The target is a heavy-metal-associated domain-containing protein from Micromonosporaceae, possibly just one domain of it. The site is a patch of helix surface and adjoining loops, and the binder is a nanobody.

Target sequence: MHEAVTYHLIVSGLSGVLDAVSVNDTLQGLPGVHHAHTSARTGRCVVDADPTTCDPQQLATALTIAGYPTEVEHP

Starting binder: QVQLVESGGGLVQPGGSLRLSCAASGITSRIYLAGWYRQAPGKQRELVARSPSAGIIEYADSVKGRFTISRDNDKSTVYLQMNSLKPEDTAVYYCNIISLILPTITPEESWGQGTQVTVSS

The two are predicted to dock like this:
């Protein structure tokens, strides 16, 4: 049984709530992503995911290709 | 494997219009980034229009207001409407698509073979 983990991403290029919804929809269409929440104001994105199926850099790359430049948030 | 079929090129007089189409097959995910590039003889390939699945559509300055990129995600097809064509638009036009290989979430870039557009009196 694989445990879910939480990934943190920083998303650029958000102009409003519709962009945040688009980011969530993009991520939730990828294998291993269970849920995503994105703040349109801060660009912070929290993703609940299966770490054996996807890693945070893959998610950041997918968002960047989709039109939202994204980086993995490091401590 | 992704295959791209381009159509709509040809010979047209200055001021005329053409509509290019690029149909993608073999995509296992949606199209994440679609674009049109062109290359004239003796020049480097240049971006004409780029449409991410979300976000801002980008055009080369030389085509703004004359060309429009659009897409039909359900048919995995990308279009370029070219109006007010000029002789300097003469080039081979290439479709470019980036999709993801699932489940590995791996970017896959694909290019068409190109379609000739010639604008000449």
């Amino acid at each position: 049984m694989h445990e879910a983990v939480t990934y943190h991403l920083i998303v650029s290029g958000l102009s409003g709530v519709l962009d945040a919804v688009s980011v969530n929809d993009t991520l939730q269409g990828l294998p291993g992503v269970h849920h995503a929440h994105t703040s349109a104001r801060t660009g912070r994105c929290v993703v609940d995911a299966d770490p054996t199926t996807c890693d945070p850099q893959q998610l950041a790359t997918a968002l960047t290709i989709a039109g939202y430049p994204t980086e993995v948030e490091h401590p | 494997q992704v295959q791209l079929v381009e159509s709509g090129g040809g010979l047209v007089q200055p001021g005329g219009s053409l509509r290019l189409s690029c149909a993608a097959s073999g995509i296992t995910s949606r199209i994440y980034l679609a674009g049109w590039y062109r290359q004239a003889p003796g020049k480097q390939r240049e971006l004409v229009a780029r449409s991410p699945s979300a976000g801002i559509i980008e055009y080369a300055d030389s085509v703004k207001g004359r060309f429009t990129i659009s897409r039909d995600n359900d048919k995995s097809t990308v279009y370029l409407q070219m109006n007010s064509l000029k002789p300097e638009d003469t080039a081979v036009y290439y479709c470019n698509i980036i999709s993801l290989i699932l489940p590995t979430i791996t970017p896959e870039e694909s290019w068409g073979q190109g379609t000739q557009v010639t604008v000449s009196s």

Numbering runs sequentially along each chain, without an antibody scheme. Initially, the binder's CDR1 loop touches target Thr26, Ile65 and Ala66, CDR2 lies along Ala66 to Tyr68, and CDR3 meets Pro31, Gln58 and Ile65. All structures and binding effects here are computed estimates that await experimental testing.

Every change is in the binder. Each mutant is made from and compared with the reference, the best design so far.

## Mutant 1

Is Ile98Thr a favourable change for binding?

Result: Neutral, as predicted, so the reference stays. Both side chains pack against target Ile65 from CDR3, suggesting that this contact tolerates a smaller, more polar residue.

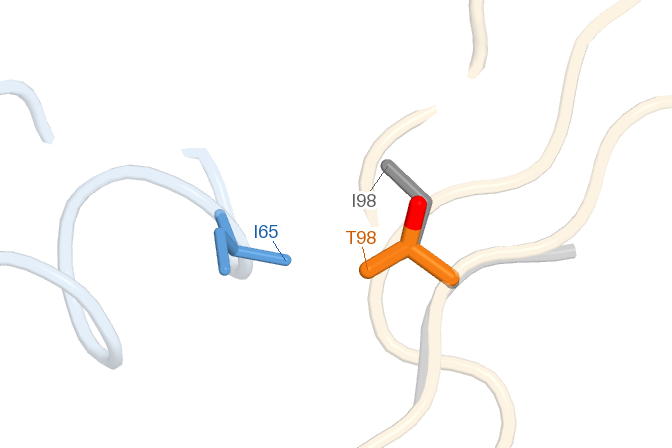
Ile98Thr beside target Ile65, with the old side chain gray, the new one orange and target residues blue. The close-ups each come from a single predicted structure, whose polar contacts are dashed; the discussion ignores those that don't recur across predictions.

## Mutant 2

Does Ala54Leu weaken or strengthen the association?

Result: It greatly strengthens the predicted association and becomes the reference. In CDR2, alanine makes a backbone-to-backbone hydrogen bond with target Ala66 and touches Tyr68. Leucine keeps both and adds packing against target Ser22 and Ala66, probably burying surface that a methyl group cannot reach.

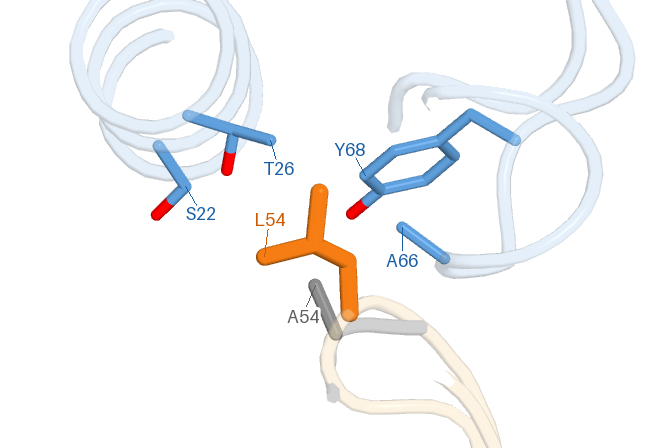
Ala54Leu with target Ser22, Thr26, Ala66 and Tyr68.

## Mutant 3

Which direction does binding move with Tyr32Asn and Ile105Tyr?

Result: Sharply upward in the prediction, and both changes enter the reference. In CDR3, Ile105 touches only target Pro31 and Gln58. Tyrosine adds Leu30, Cys54 and Leu59 and hydrogen-bonds to the Pro31 backbone, as suits a ring with a polar tip.

In CDR1, Asn32 gives up tyrosine's packing on target Ala66 and only grazes Ile65, while binder Ile31 settles against target Leu30, Ile65 and Ala66. Hydrogen bonds to target Thr26, Gln58 and Ala66 are lost elsewhere. This mutant alone cannot divide the credit.

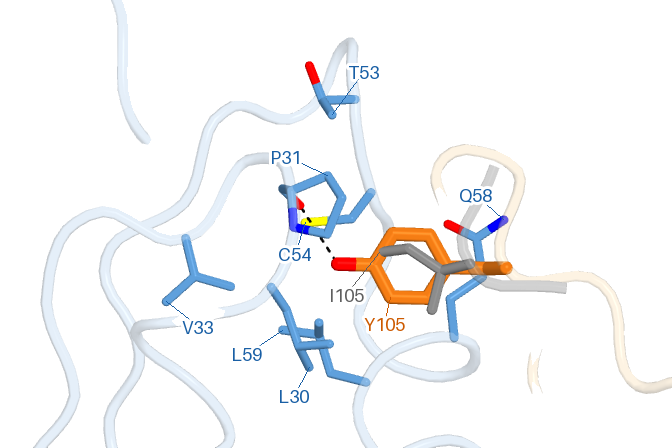
Ile105Tyr with target Leu30, Pro31, Cys54, Gln58 and Leu59.

## Mutant 4

Are Gly55Ile and Ile56Arg favourable together?

Result: No, they are predicted to be unfavourable, and neither is kept. Arg56 reaches target Gly13 and bonds to its backbone, where isoleucine merely brushed Gly67. Ile55 packs on target Tyr68 but lacks glycine's backbone hydrogen bond to Ala66. This CDR2 turn may need glycine's flexibility.

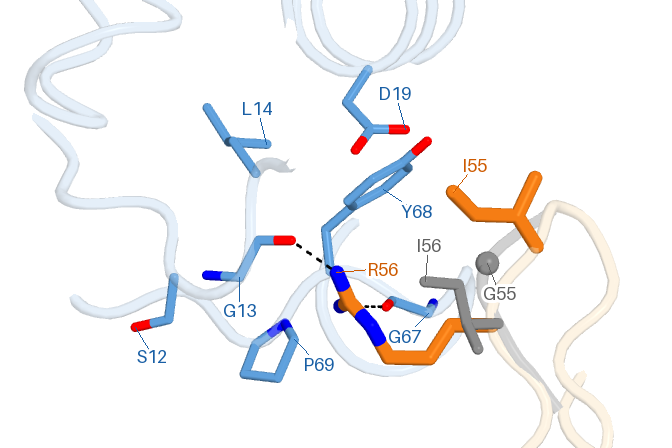
Gly55Ile and Ile56Arg with target Gly13, Gly67 and Tyr68.

## Mutant 5

Do Leu33Asn and Pro52Thr weaken or strengthen the association?

Result: They strengthen it in the model, and this mutant becomes the reference. Leu33 hardly touches target Ile65, whereas asparagine hydrogen-bonds to its backbone. Thr52 keeps proline's contact with target Gly67, adds packing on Ala66 and bonds to that residue's backbone. Both small polar side chains plausibly satisfy exposed carbonyls at the helix end, though their separate contributions are unknown.

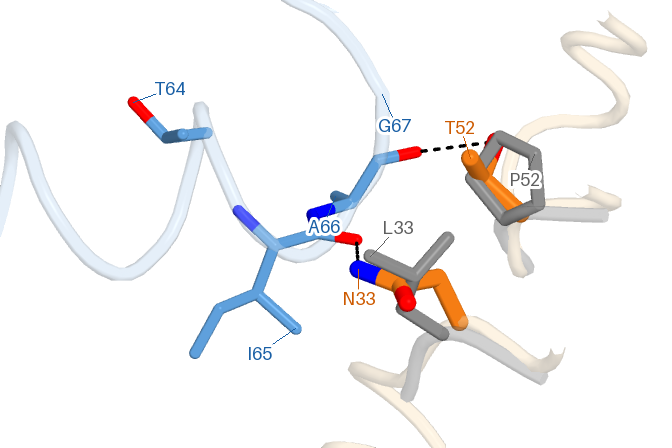
Leu33Asn and Pro52Thr with target Ile65, Ala66 and Gly67.

## Mutant 6

Which way does binding move with Pro103Phe and Tyr105Ser?

Result: Steeply downward, by prediction, so the reference stands. Phe103 retains proline's contact with target Pro31 and adds a backbone hydrogen bond to Gln58. Ser105 shifts to target Gln57 and Thr61, abandoning all of tyrosine's partners, a likely cost. Binder Leu54 also loses its backbone bond to target Ala66.

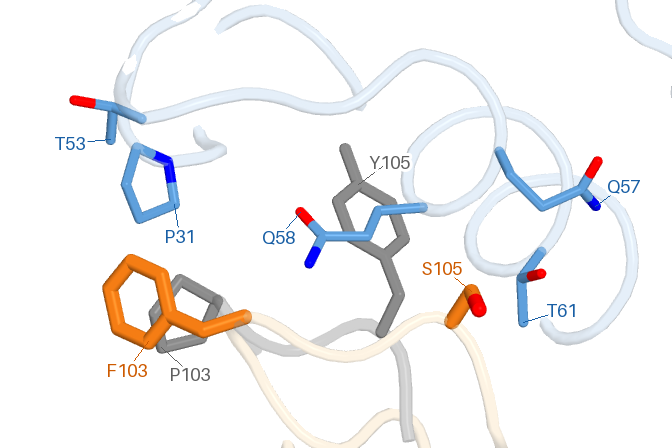
Pro103Phe and Tyr105Ser with target Pro31, Gln57, Gln58 and Thr61, the old binder laid onto the new pose.

## Mutant 7

Is the pairing of Ile31Ser and Leu54Trp favourable?

Result: No, it is computed to be strongly unfavourable and is dropped. Ser31 bonds to the backbone of target Ala62 but loses isoleucine's packing on Leu30 and Ala66. Trp54 keeps the Ala66 and Tyr68 packing and reaches target Ser22 and Thr26, yet loses the Ala66 backbone bond. The new polar contacts apparently cannot repay these losses.

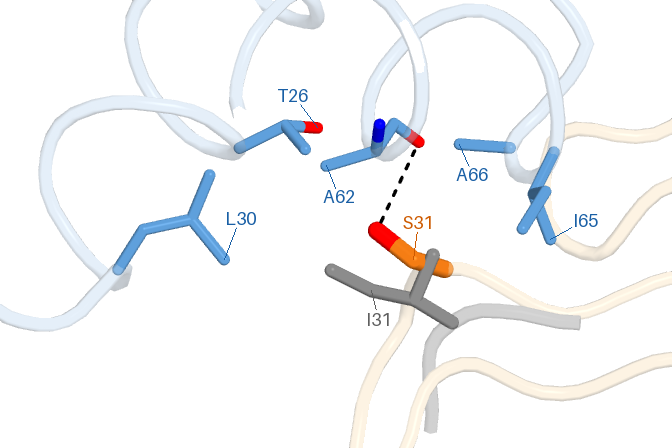
Ile31Ser with target Leu30, Ala62, Ile65 and Ala66.

## Mutant 8

Do Ile98Tyr and Tyr105Glu weaken or strengthen the association?

Result: They greatly weaken the predicted association and are discarded. The binder cannot be placed reliably, so the new contacts are unknown. Tyr98 might crowd target Ile65, or glutamate's charge might suit the largely nonpolar surroundings of target Leu30 and Leu59 poorly.

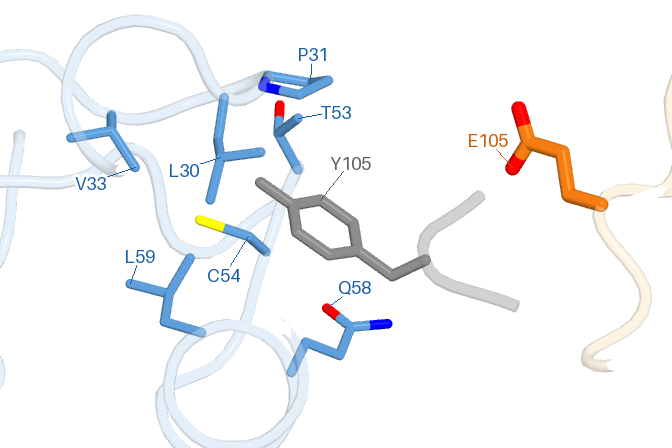
Tyr105Glu laid onto the reference pose, with target Leu30, Pro31, Cys54 and Leu59.

## Mutant 9

Which direction does binding move with Leu100Met?

Result: Predicted binding stays essentially flat, and leucine is retained. Both CDR3 side chains cover target Ala62 and Ile65. Methionine also reaches Thr61, to no evident benefit.

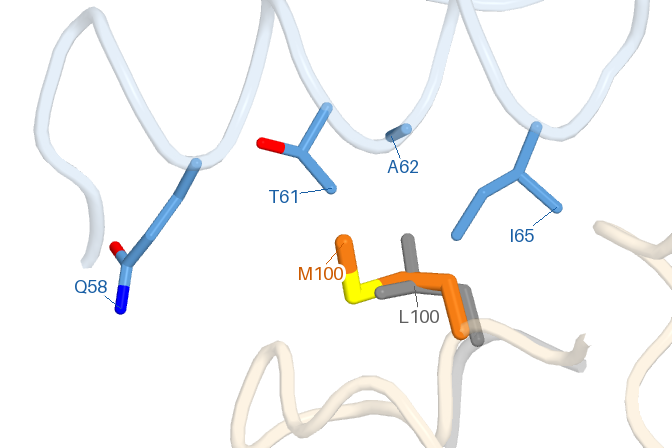
Leu100Met with target Thr61, Ala62 and Ile65.

## Mutant 10

Is Tyr105Ile a favourable change?

Result: No, it is strongly unfavourable in the model, so tyrosine stays. Isoleucine holds target Pro31 and Gln58 but loses Leu30, Cys54, Leu59 and the hydrogen bond to the Pro31 backbone. Binder Ile31 and Leu100 also shed contacts. This lone reversal shows that tyrosine matters here and suggests it contributed to the gain in mutant 3.

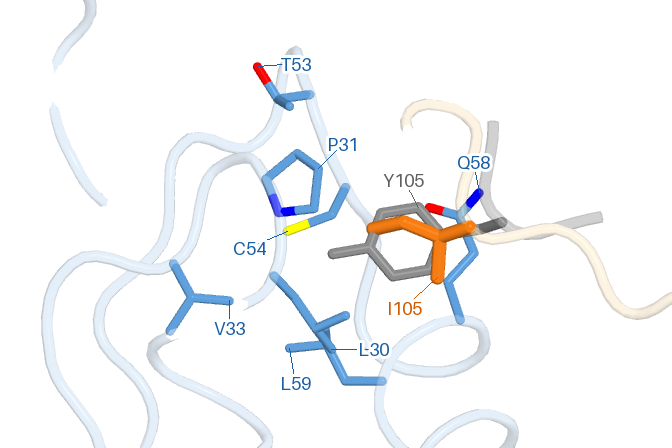
Tyr105Ile with target Leu30, Pro31, Cys54, Gln58 and Leu59.

## Mutant 11

Do Leu100Ile and Tyr105Trp weaken or strengthen the association?

Result: They are predicted to weaken it considerably, and neither is kept. Ile100 preserves leucine's contacts. Trp105 packs against the same residues as tyrosine, but its hydrogen bond goes to the backbone of target Thr53 instead of Pro31. Binder Leu102 and Pro103 lose contact with target Leu30 and Pro31 respectively, so the larger ring may displace the loop.

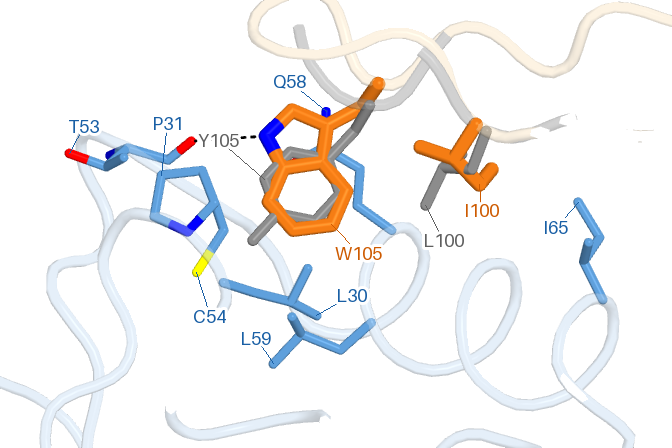
Leu100Ile and Tyr105Trp with target Leu30, Pro31, Thr53 and Ile65.

## Mutant 12

Where does binding move with Thr52Ile and Leu54Tyr?

Result: Far downward in the prediction, leaving the reference unchanged. Ile52, lacking a hydroxyl, keeps only the contact with target Gly67. Tyr54 touches target Ser22 and Tyr68. Both positions lose their packing and hydrogen bonds with target Ala66, which probably loosens CDR2.

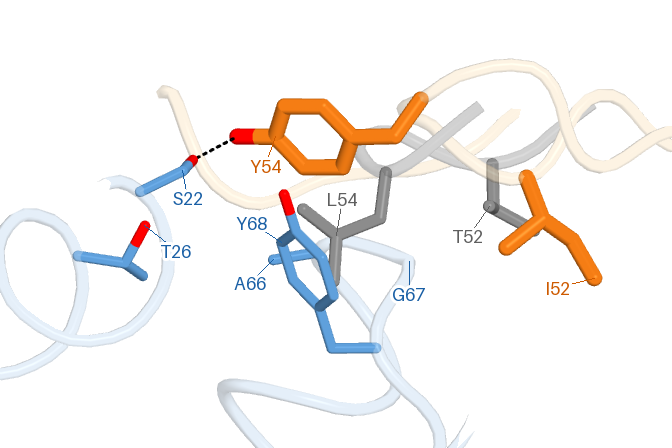
Thr52Ile and Leu54Tyr with target Ser22, Ala66, Gly67 and Tyr68, the old binder laid onto the new pose.

## Mutant 13

Is Tyr105His a favourable change?

Result: No, it is computed to be very unfavourable and is set aside. No dependable binding arrangement emerges. Histidine is aromatic but shorter and more polar, and may be unable to reproduce tyrosine's packing and its bond to target Pro31.

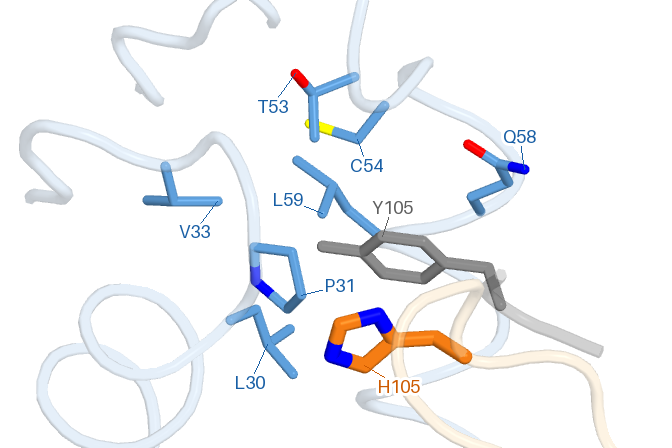
Tyr105His laid onto the reference pose, with target Leu30, Pro31, Cys54 and Leu59.

## Mutant 14

Do Asn32Tyr and Asn33Val weaken or strengthen the association?

Result: They greatly weaken the modelled association, so both asparagines stay. The mutant's placement is uncertain. Valine's side chain cannot replace Asn33's hydrogen bond to target Ile65, and tyrosine adds bulk where Asn32 barely meets the target. Either could be responsible.

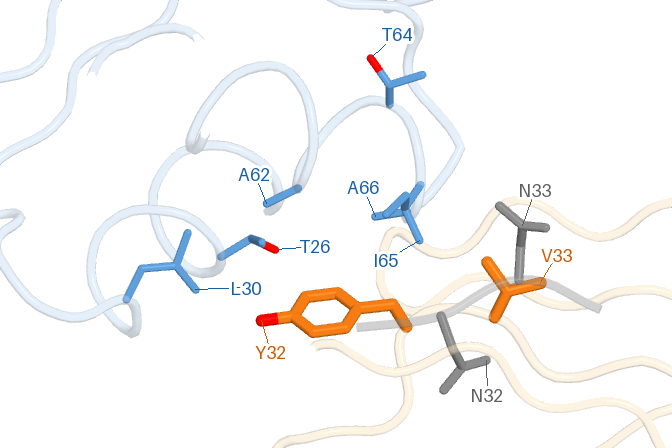
Asn32Tyr and Asn33Val with target Ala62, Ile65 and Ala66.

## Mutant 15

Which direction does binding move with Thr52Ser and Tyr105Val?

Result: Sharply downward, as computed, and the reference holds. Ser52 preserves the hydrogen bond to target Ala66 but loses Gly67. Val105 retains only target Gln58 among tyrosine's partners. The resemblance to mutant 10 suggests that losing the ring is a major cost.

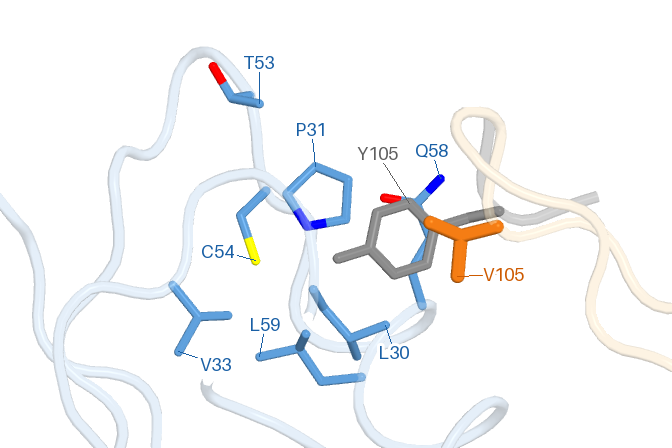
Tyr105Val with target Leu30, Pro31, Cys54, Gln58 and Leu59.

## Mutant 16

Are Leu54Tyr and Tyr105Arg favourable together?

Result: No, the prediction is strongly unfavourable, and neither is carried forward. Without a trustworthy model of the complex, contacts cannot explain this. The changes do replace two well-packed residues, one with a bulkier ring and one with a flexible, charged chain.

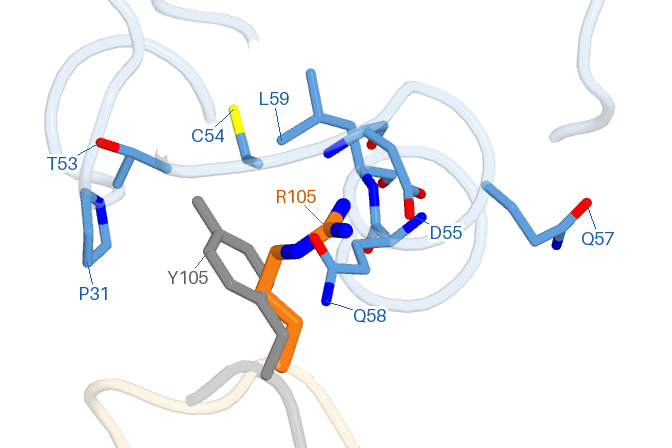
Tyr105Arg laid onto the reference pose, with target Pro31, Cys54, Gln58 and Leu59.

## Mutant 17

Do Ile31Tyr and Ser53Asp weaken or strengthen the association?

Result: They markedly weaken the predicted association and are not kept. Tyr31 bonds to the backbones of target Thr26 and Gly29 and still touches Leu30, but leaves Ala62, Ile65 and Ala66. Asp53 finds no lasting partner where serine skimmed target Ala66, and binder Leu54 loses its backbone bond there. The grip on the helix end appears to suffer.

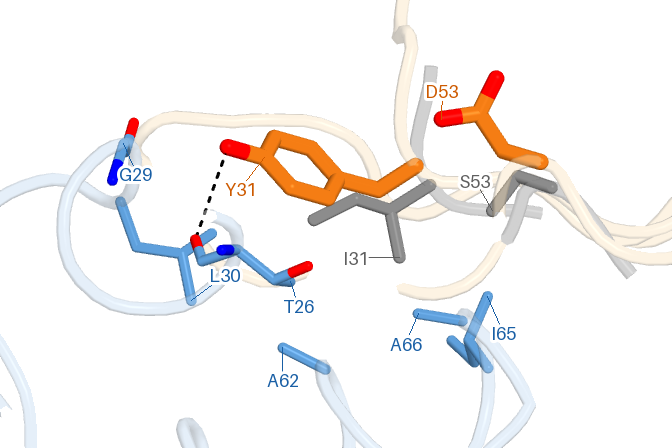
Ile31Tyr and Ser53Asp with target Thr26, Gly29, Leu30, Ile65 and Ala66.

## What the predictions favor

The best design is mutant 5, carrying Tyr32Asn, Leu33Asn, Pro52Thr, Ala54Leu and Ile105Tyr. It is predicted to bind far better than the start, with a confidently modelled interface.

Final binder: QVQLVESGGGLVQPGGSLRLSCAASGITSRINNAGWYRQAPGKQRELVARSTSLGIIEYADSVKGRFTISRDNDKSTVYLQMNSLKPEDTAVYYCNIISLILPTYTPEESWGQGTQVTVSS

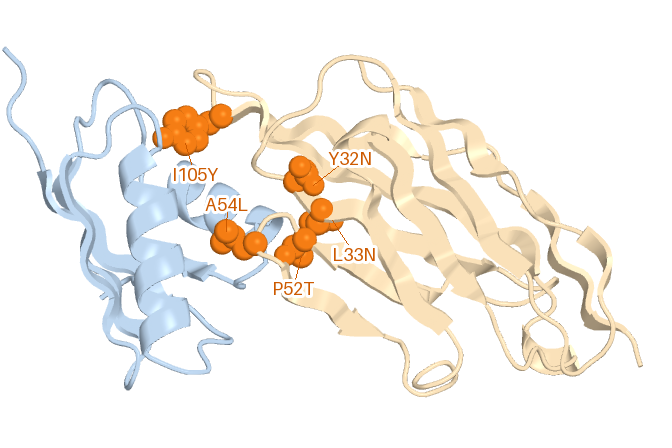
The final complex, with the target pale blue, the binder pale orange and changed side chains as orange spheres.

The predictions favor tyrosine at binder position 105, packed among target Leu30, Pro31, Cys54, Gln58 and Leu59 and bonded to the Pro31 backbone. At the helix end, they favor leucine at binder position 54 against target Ala66 and Tyr68, with small hydrogen-bonding residues, Asn33 and Thr52, addressing the target backbone at Ile65 and Ala66. Binder Ile31 provides a nonpolar bridge between the two regions, while positions 98 and 100 tolerate threonine and methionine respectively.

The predictions argue against replacing binder Tyr105, even with another aromatic. With less certainty, because those changes come in pairs, they also disfavor large rings at binder position 54, replacing Ile31 or Gly55, and trading the backbone bonds around target Ile65 and Ala66 for new contacts elsewhere.